# Reading the interface of a minibinder for a DUF3775 protein

The target is a DUF3775 domain-containing protein from Hyphomicrobiales, possibly just one domain of it. Its site is mostly helical, mixing leucine-rich surface with acidic side chains.

Target: MLQDHDDDPVREELGSLISELSVDEQIDLVALTWLGRDDGRAADWDDVREQATYAHNRHTADYLCGNPLLDDHLEAGLDAIGLSCSG

Starting binder, 91 residues: PSRAEKVRRVLRLAKQLKRAAEDGTTSDGQKLRVMAEAQRTLREKLERMDVSPVELTAIYASFLAVREKNRGNPELVRKVDEALRIIRAAA

The predicted pose of the binder on its target:
């Protein structure tokens, strides 16, 4: 997934893309990842986002890029809060 | 089609390509047709600025996963790399 070949320019671009997002957007990404990872529901969003806000730090891009299931977790999180990604 | 529907379509097509790599039952030609549809849909949406930065990141991560799972298919990887460049330029 997002493992091996750490010098792959395409993988490095994901980290750059995340780093260029606003703080609020980076917090949203982390919260969405946690929501998707933990099979959370829309009602859990405020609590999960608050936790992500408290946990936010300068290593967000490295943290997210180190998750080999980032794509699955983000998709599941977006689906939970109202973007229907089920297919 | 609504903005949410367009994002759903792109993510669904990427999921199909990820599943196809894992089960081995989809021909290379079928994978390329799915990727061509994903790329066309993506170009239309990005030209209209219909996708939020968070959604762009999710789409990027999905196609990166497609790239990883299909490393043995150079023509598909080339098309995925083109899509990744398009997403990055829009961000």

Every structure and outcome here comes from a predictive model, and no binding has been measured. Each design is compared with the reference, the best design so far. All substitutions are in the binder, and target residues are marked as such.

## Design 1: A58L

What does a larger hydrophobic side chain do at position 58 of helix 3?

Prediction: It makes little difference and is dropped. Alanine meets target L74, while leucine also reaches target D71 and E75. Nearby contacts shift, with no net benefit.

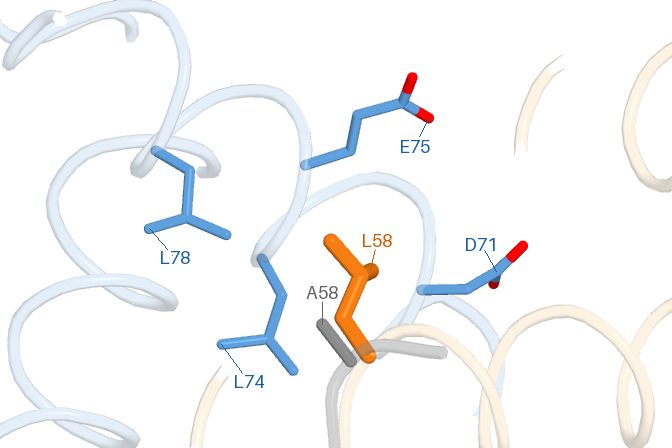
A58L, with the old side chain gray, the new one orange, and target D71, L74, E75 and L78 blue. Only one of the repeated predictions is pictured each time, with dashes for its possible hydrogen bonds; the discussion ignores those that don't recur across predictions.

## Design 2: P53R

What if arginine replaces the proline early in helix 3?

Prediction: This comes out ahead and becomes the reference. Proline rests against target E25. Arginine keeps that contact, adds a salt bridge to it and reaches target L21, so a long, positive side chain seems to suit this spot.

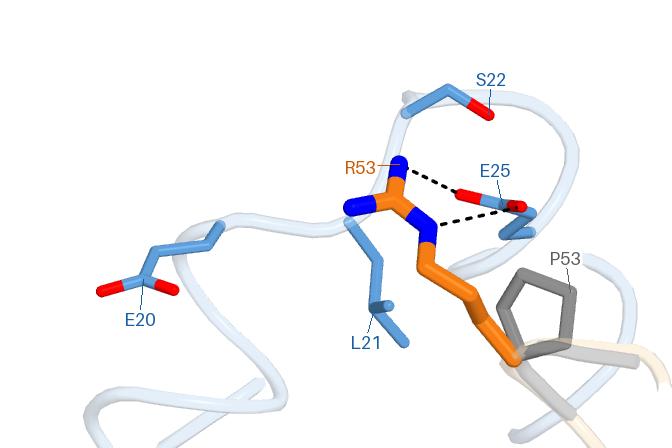
P53R beside target E20, L21, S22 and E25.

## Design 3: R53G, S62H, D81E

How do two substitutions in helix 3 combine with D81E in helix 4?

Prediction: They are expected to hurt badly, and the reference stays. The binder can no longer be placed reliably. Glycine cannot supply R53's salt bridge, but S62 and D81, which skim target D71 and V10 respectively, change too, so the cause is unresolved.

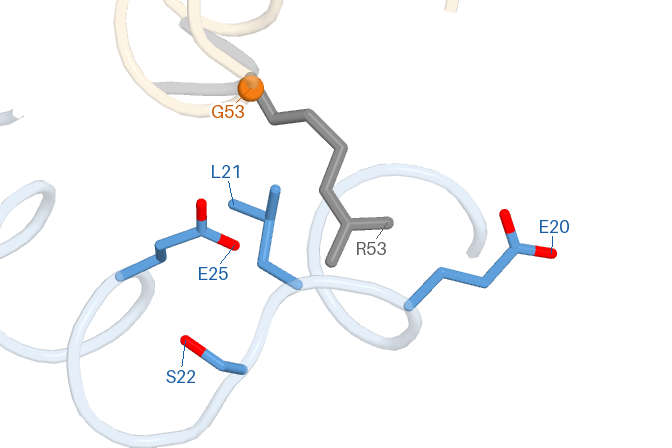
R53G with target L21 and E25.

## Design 4: K15P

What happens with proline at position 15 of helix 1?

Prediction: The design falls behind and is set aside. Proline still touches target E75 but loses lysine's salt bridge to it. Lacking a backbone amide hydrogen, it may also disturb the helix.

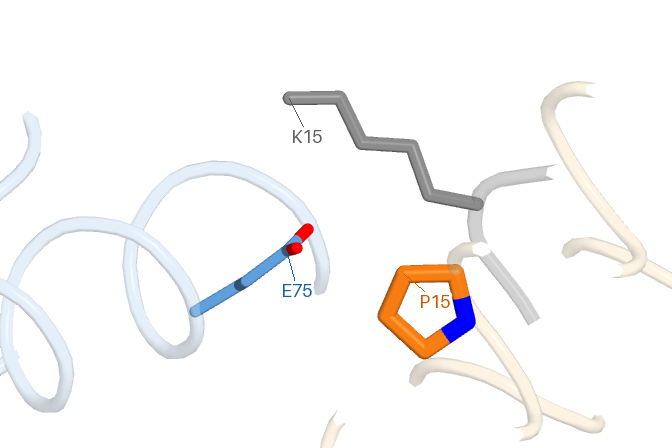
K15P beside target E75.

## Design 5: R8E, Y60V, A65L

Suppose a charge reverses in helix 1 while two side chains change size in helix 3?

Prediction: The design lands far behind and is discarded. The binder sits differently, and R8's salt bridge to target D79 is gone. Where Y60 lies along target E13, L14 and L17, valine meets target L21, while L65 adds target L74 and E75 to alanine's contact with D71. Losing the ring may unseat the helix, though that is not isolated here.

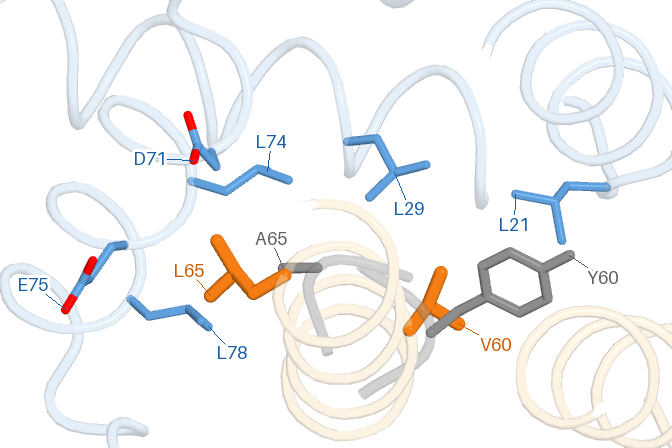
Y60V and A65L, the old binder overlaid on the new pose, with target L21, D71, L74 and E75.

## Design 6: K18G

What follows from removing this lysine side chain in helix 1?

Prediction: It is expected to hurt, so K18 stays. The salt bridges to target D71 and D72 vanish, and a new one from binder K15 to target D72 apparently fails to compensate. Glycine may also loosen the helix.

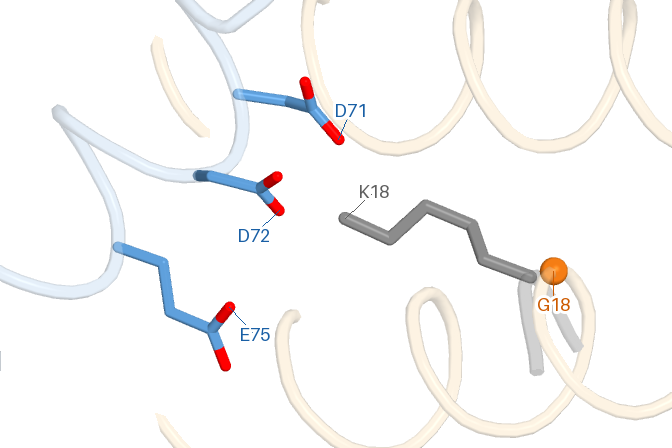
K18G near target D71, D72 and E75.

## Design 7: K15N, R53I, Y60N

What if helices 1 and 3 each take an asparagine, with isoleucine at 53?

Prediction: The trio comes out far behind and is dropped. It removes the charges that pair with target E75 and E25, along with the ring beside target L14. With no trustworthy placement of the binder, contacts cannot divide the blame.

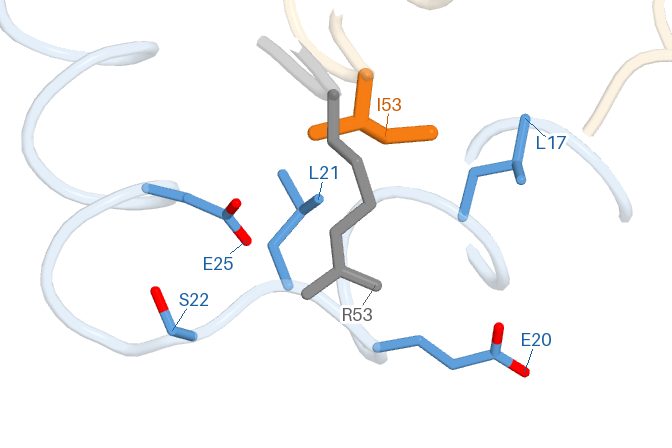
R53I with target L17, L21 and E25.

## Design 8: A58V

How does valine compare with alanine in helix 3?

Prediction: They finish about level, leaving the reference unchanged. Valine keeps target L74 and adds L78, while binder T57 loses target I18. As with leucine, extra contact brings no clear gain.

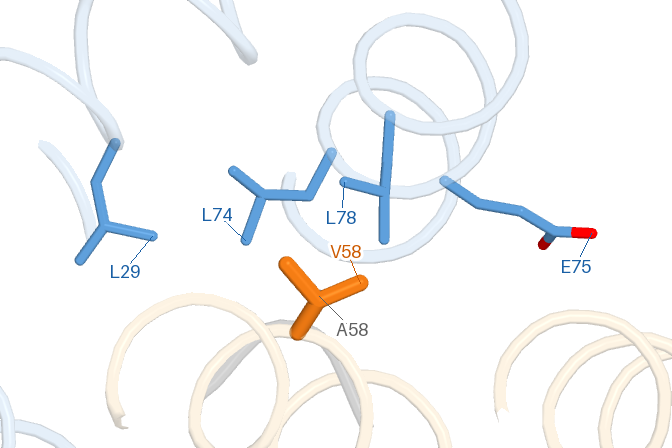
A58V among target L29, L74, E75 and L78.

## Design 9: K45L, A58V, L64R

And if that valine comes with leucine in helix 2 and arginine in helix 3?

Prediction: Together they are expected to help, and all three enter the reference. Position 45 makes no lasting target contact before or after. V58 extends from target L74 to E75 and L78. R64 keeps target V10 and R11, loses L14 and brings like charges together, while binder K18 takes over K15's salt bridge to target E75. These contacts do not clearly explain the gain, and valine alone was neutral.

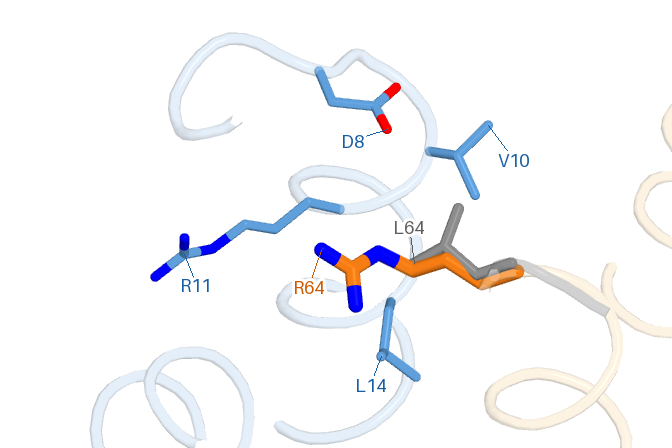
L64R near target D8, V10, R11 and L14.

## Design 10: R53K

Does it matter which positive residue occupies position 53?

Prediction: Hardly, and arginine stays. Lysine lies against target L21 and E25 without the salt bridge, suggesting that this bridge is dispensable.

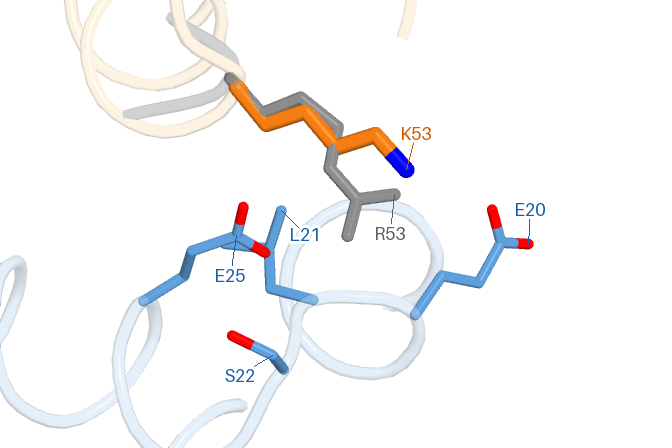
R53K beside target L21 and E25.

## Design 11: L11I, A65V, R67K

What do three conservative substitutions across helices 1 and 3 add up to?

Prediction: The result is roughly a tie, and none is kept. L11 grazes target E75 and L78, whereas isoleucine settles against E75. Positions 65 and 67 retain their respective partners, target D71 and V10.

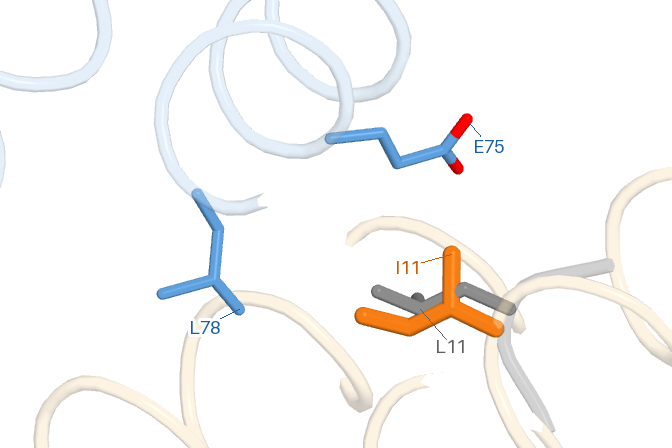
L11I near target E75 and L78.

## Design 12: Y60F

What happens when this helix 3 ring loses its hydroxyl?

Prediction: Little changes, and tyrosine remains. Both rings cover target V10, E13, L14 and L17, so the hydroxyl seems to add little.

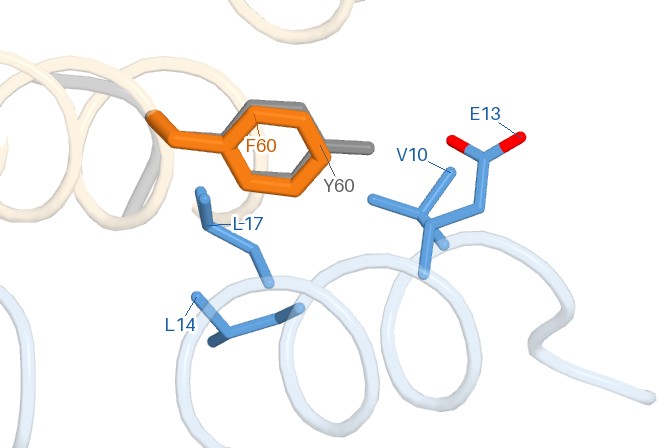
Y60F against target V10, E13, L14 and L17.

## Design 13: A65S

And if a hydroxyl is added further along helix 3?

Prediction: It is expected neither to help nor to hurt, so alanine stays. Serine keeps the contact with target D71 and adds a hydrogen bond, which may only repay the cost of shedding water.

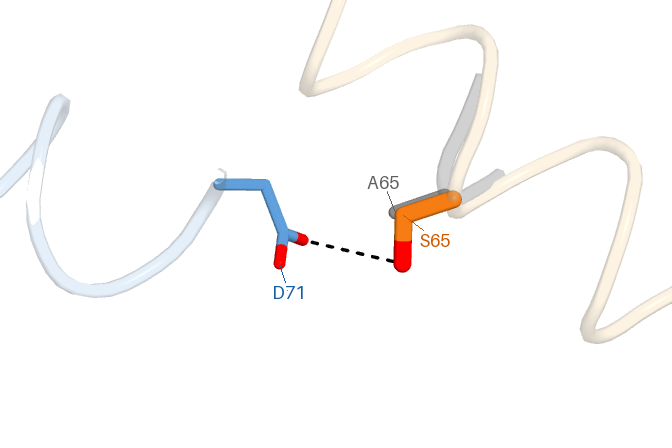
A65S beside target D71.

## Design 14: E68D

How does a shorter acid fare late in helix 3?

Prediction: It draws about even and is not adopted. Both acids sit near target D8, so any repulsion probably persists.

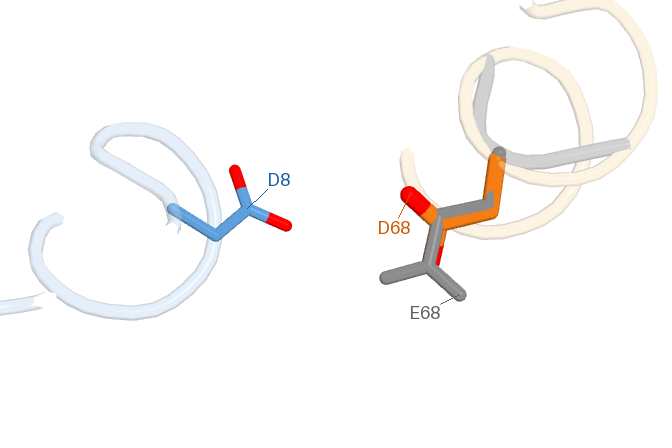
E68D near target D8.

## Design 15: R64V

What if position 64 becomes small and uncharged?

Prediction: No clear change follows, and R64 stays. Valine keeps target V10 and trades target R11 for L2. Relief from the like charge may be offset elsewhere, as binder Y60 loses target V10 and E13.

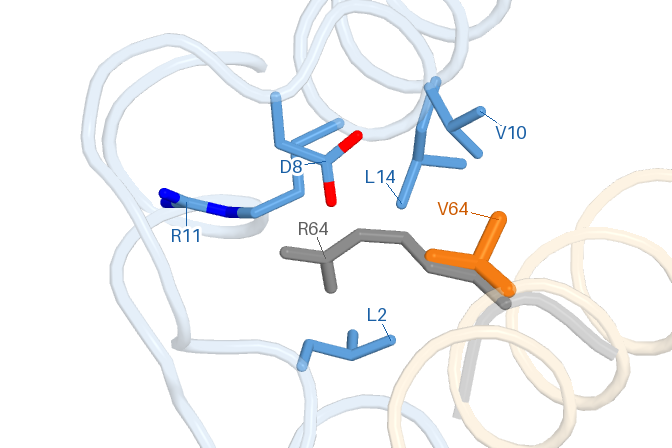
R64V with target L2, V10 and R11.

## Design 16: K18N, R53I, R64Y

What if three positive residues in helices 1 and 3 turn neutral?

Prediction: This is expected to hurt greatly, and the reference stands. N18 only brushes target D71, losing the salt bridges to target D71, D72 and E75. I53 still touches target L21 and E25 but forms no bridge, and Y64 keeps target V10 and R11. Lost attraction to an acidic surface is a plausible cause, consistent with K18G.

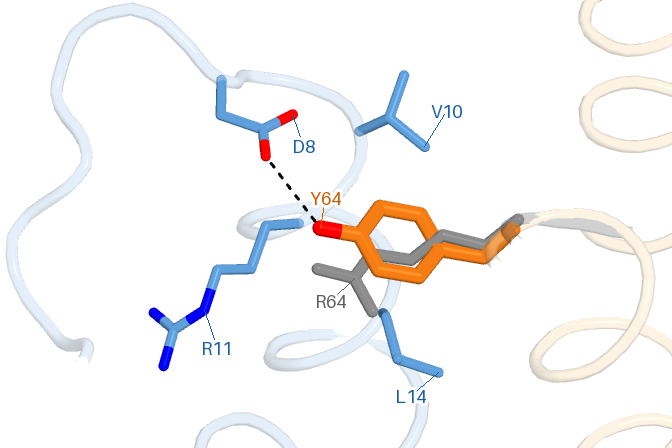
R64Y near target D8, V10, R11 and L14.

## What does this target want from a binder?

The best design overall is design 9, carrying K45L, P53R, A58V and L64R. It comes out far ahead of the start in the prediction, with a confidently modelled interface.

Final binder: PSRAEKVRRVLRLAKQLKRAAEDGTTSDGQKLRVMAEAQRTLRELLERMDVSRVELTVIYASFRAVREKNRGNPELVRKVDEALRIIRAAA

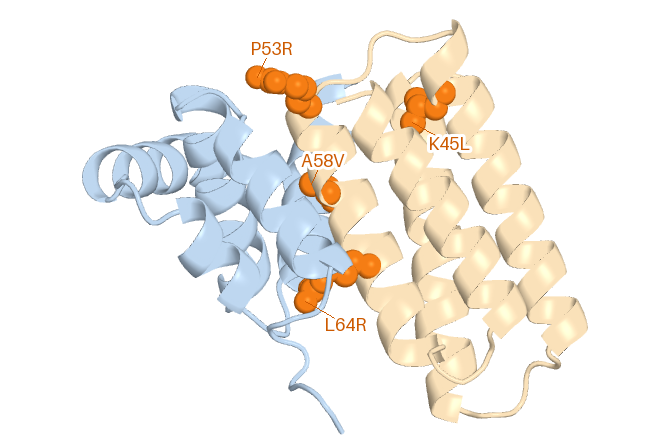
The final complex, with the target pale blue, the binder pale orange, and side chains that differ from the start as orange spheres.

Helix 3 carries most of the interface. T57, V58 and Y60 cover the target's leucines, while from helix 4, L84 meets target V10 and R88 pairs with target E13 and E20.

The predictions favor positive side chains facing the target's acids: lysine at 18, and arginine or lysine at 53. They accept either tyrosine or phenylalanine at 60. There is also latitude at 58 (alanine, valine or leucine), 64 (arginine or valine) and 65 (alanine or serine).

They disfavor proline at 15 and glycine at 18, and most strongly the combinations that remove the ring at 60 or the positive charge at 53.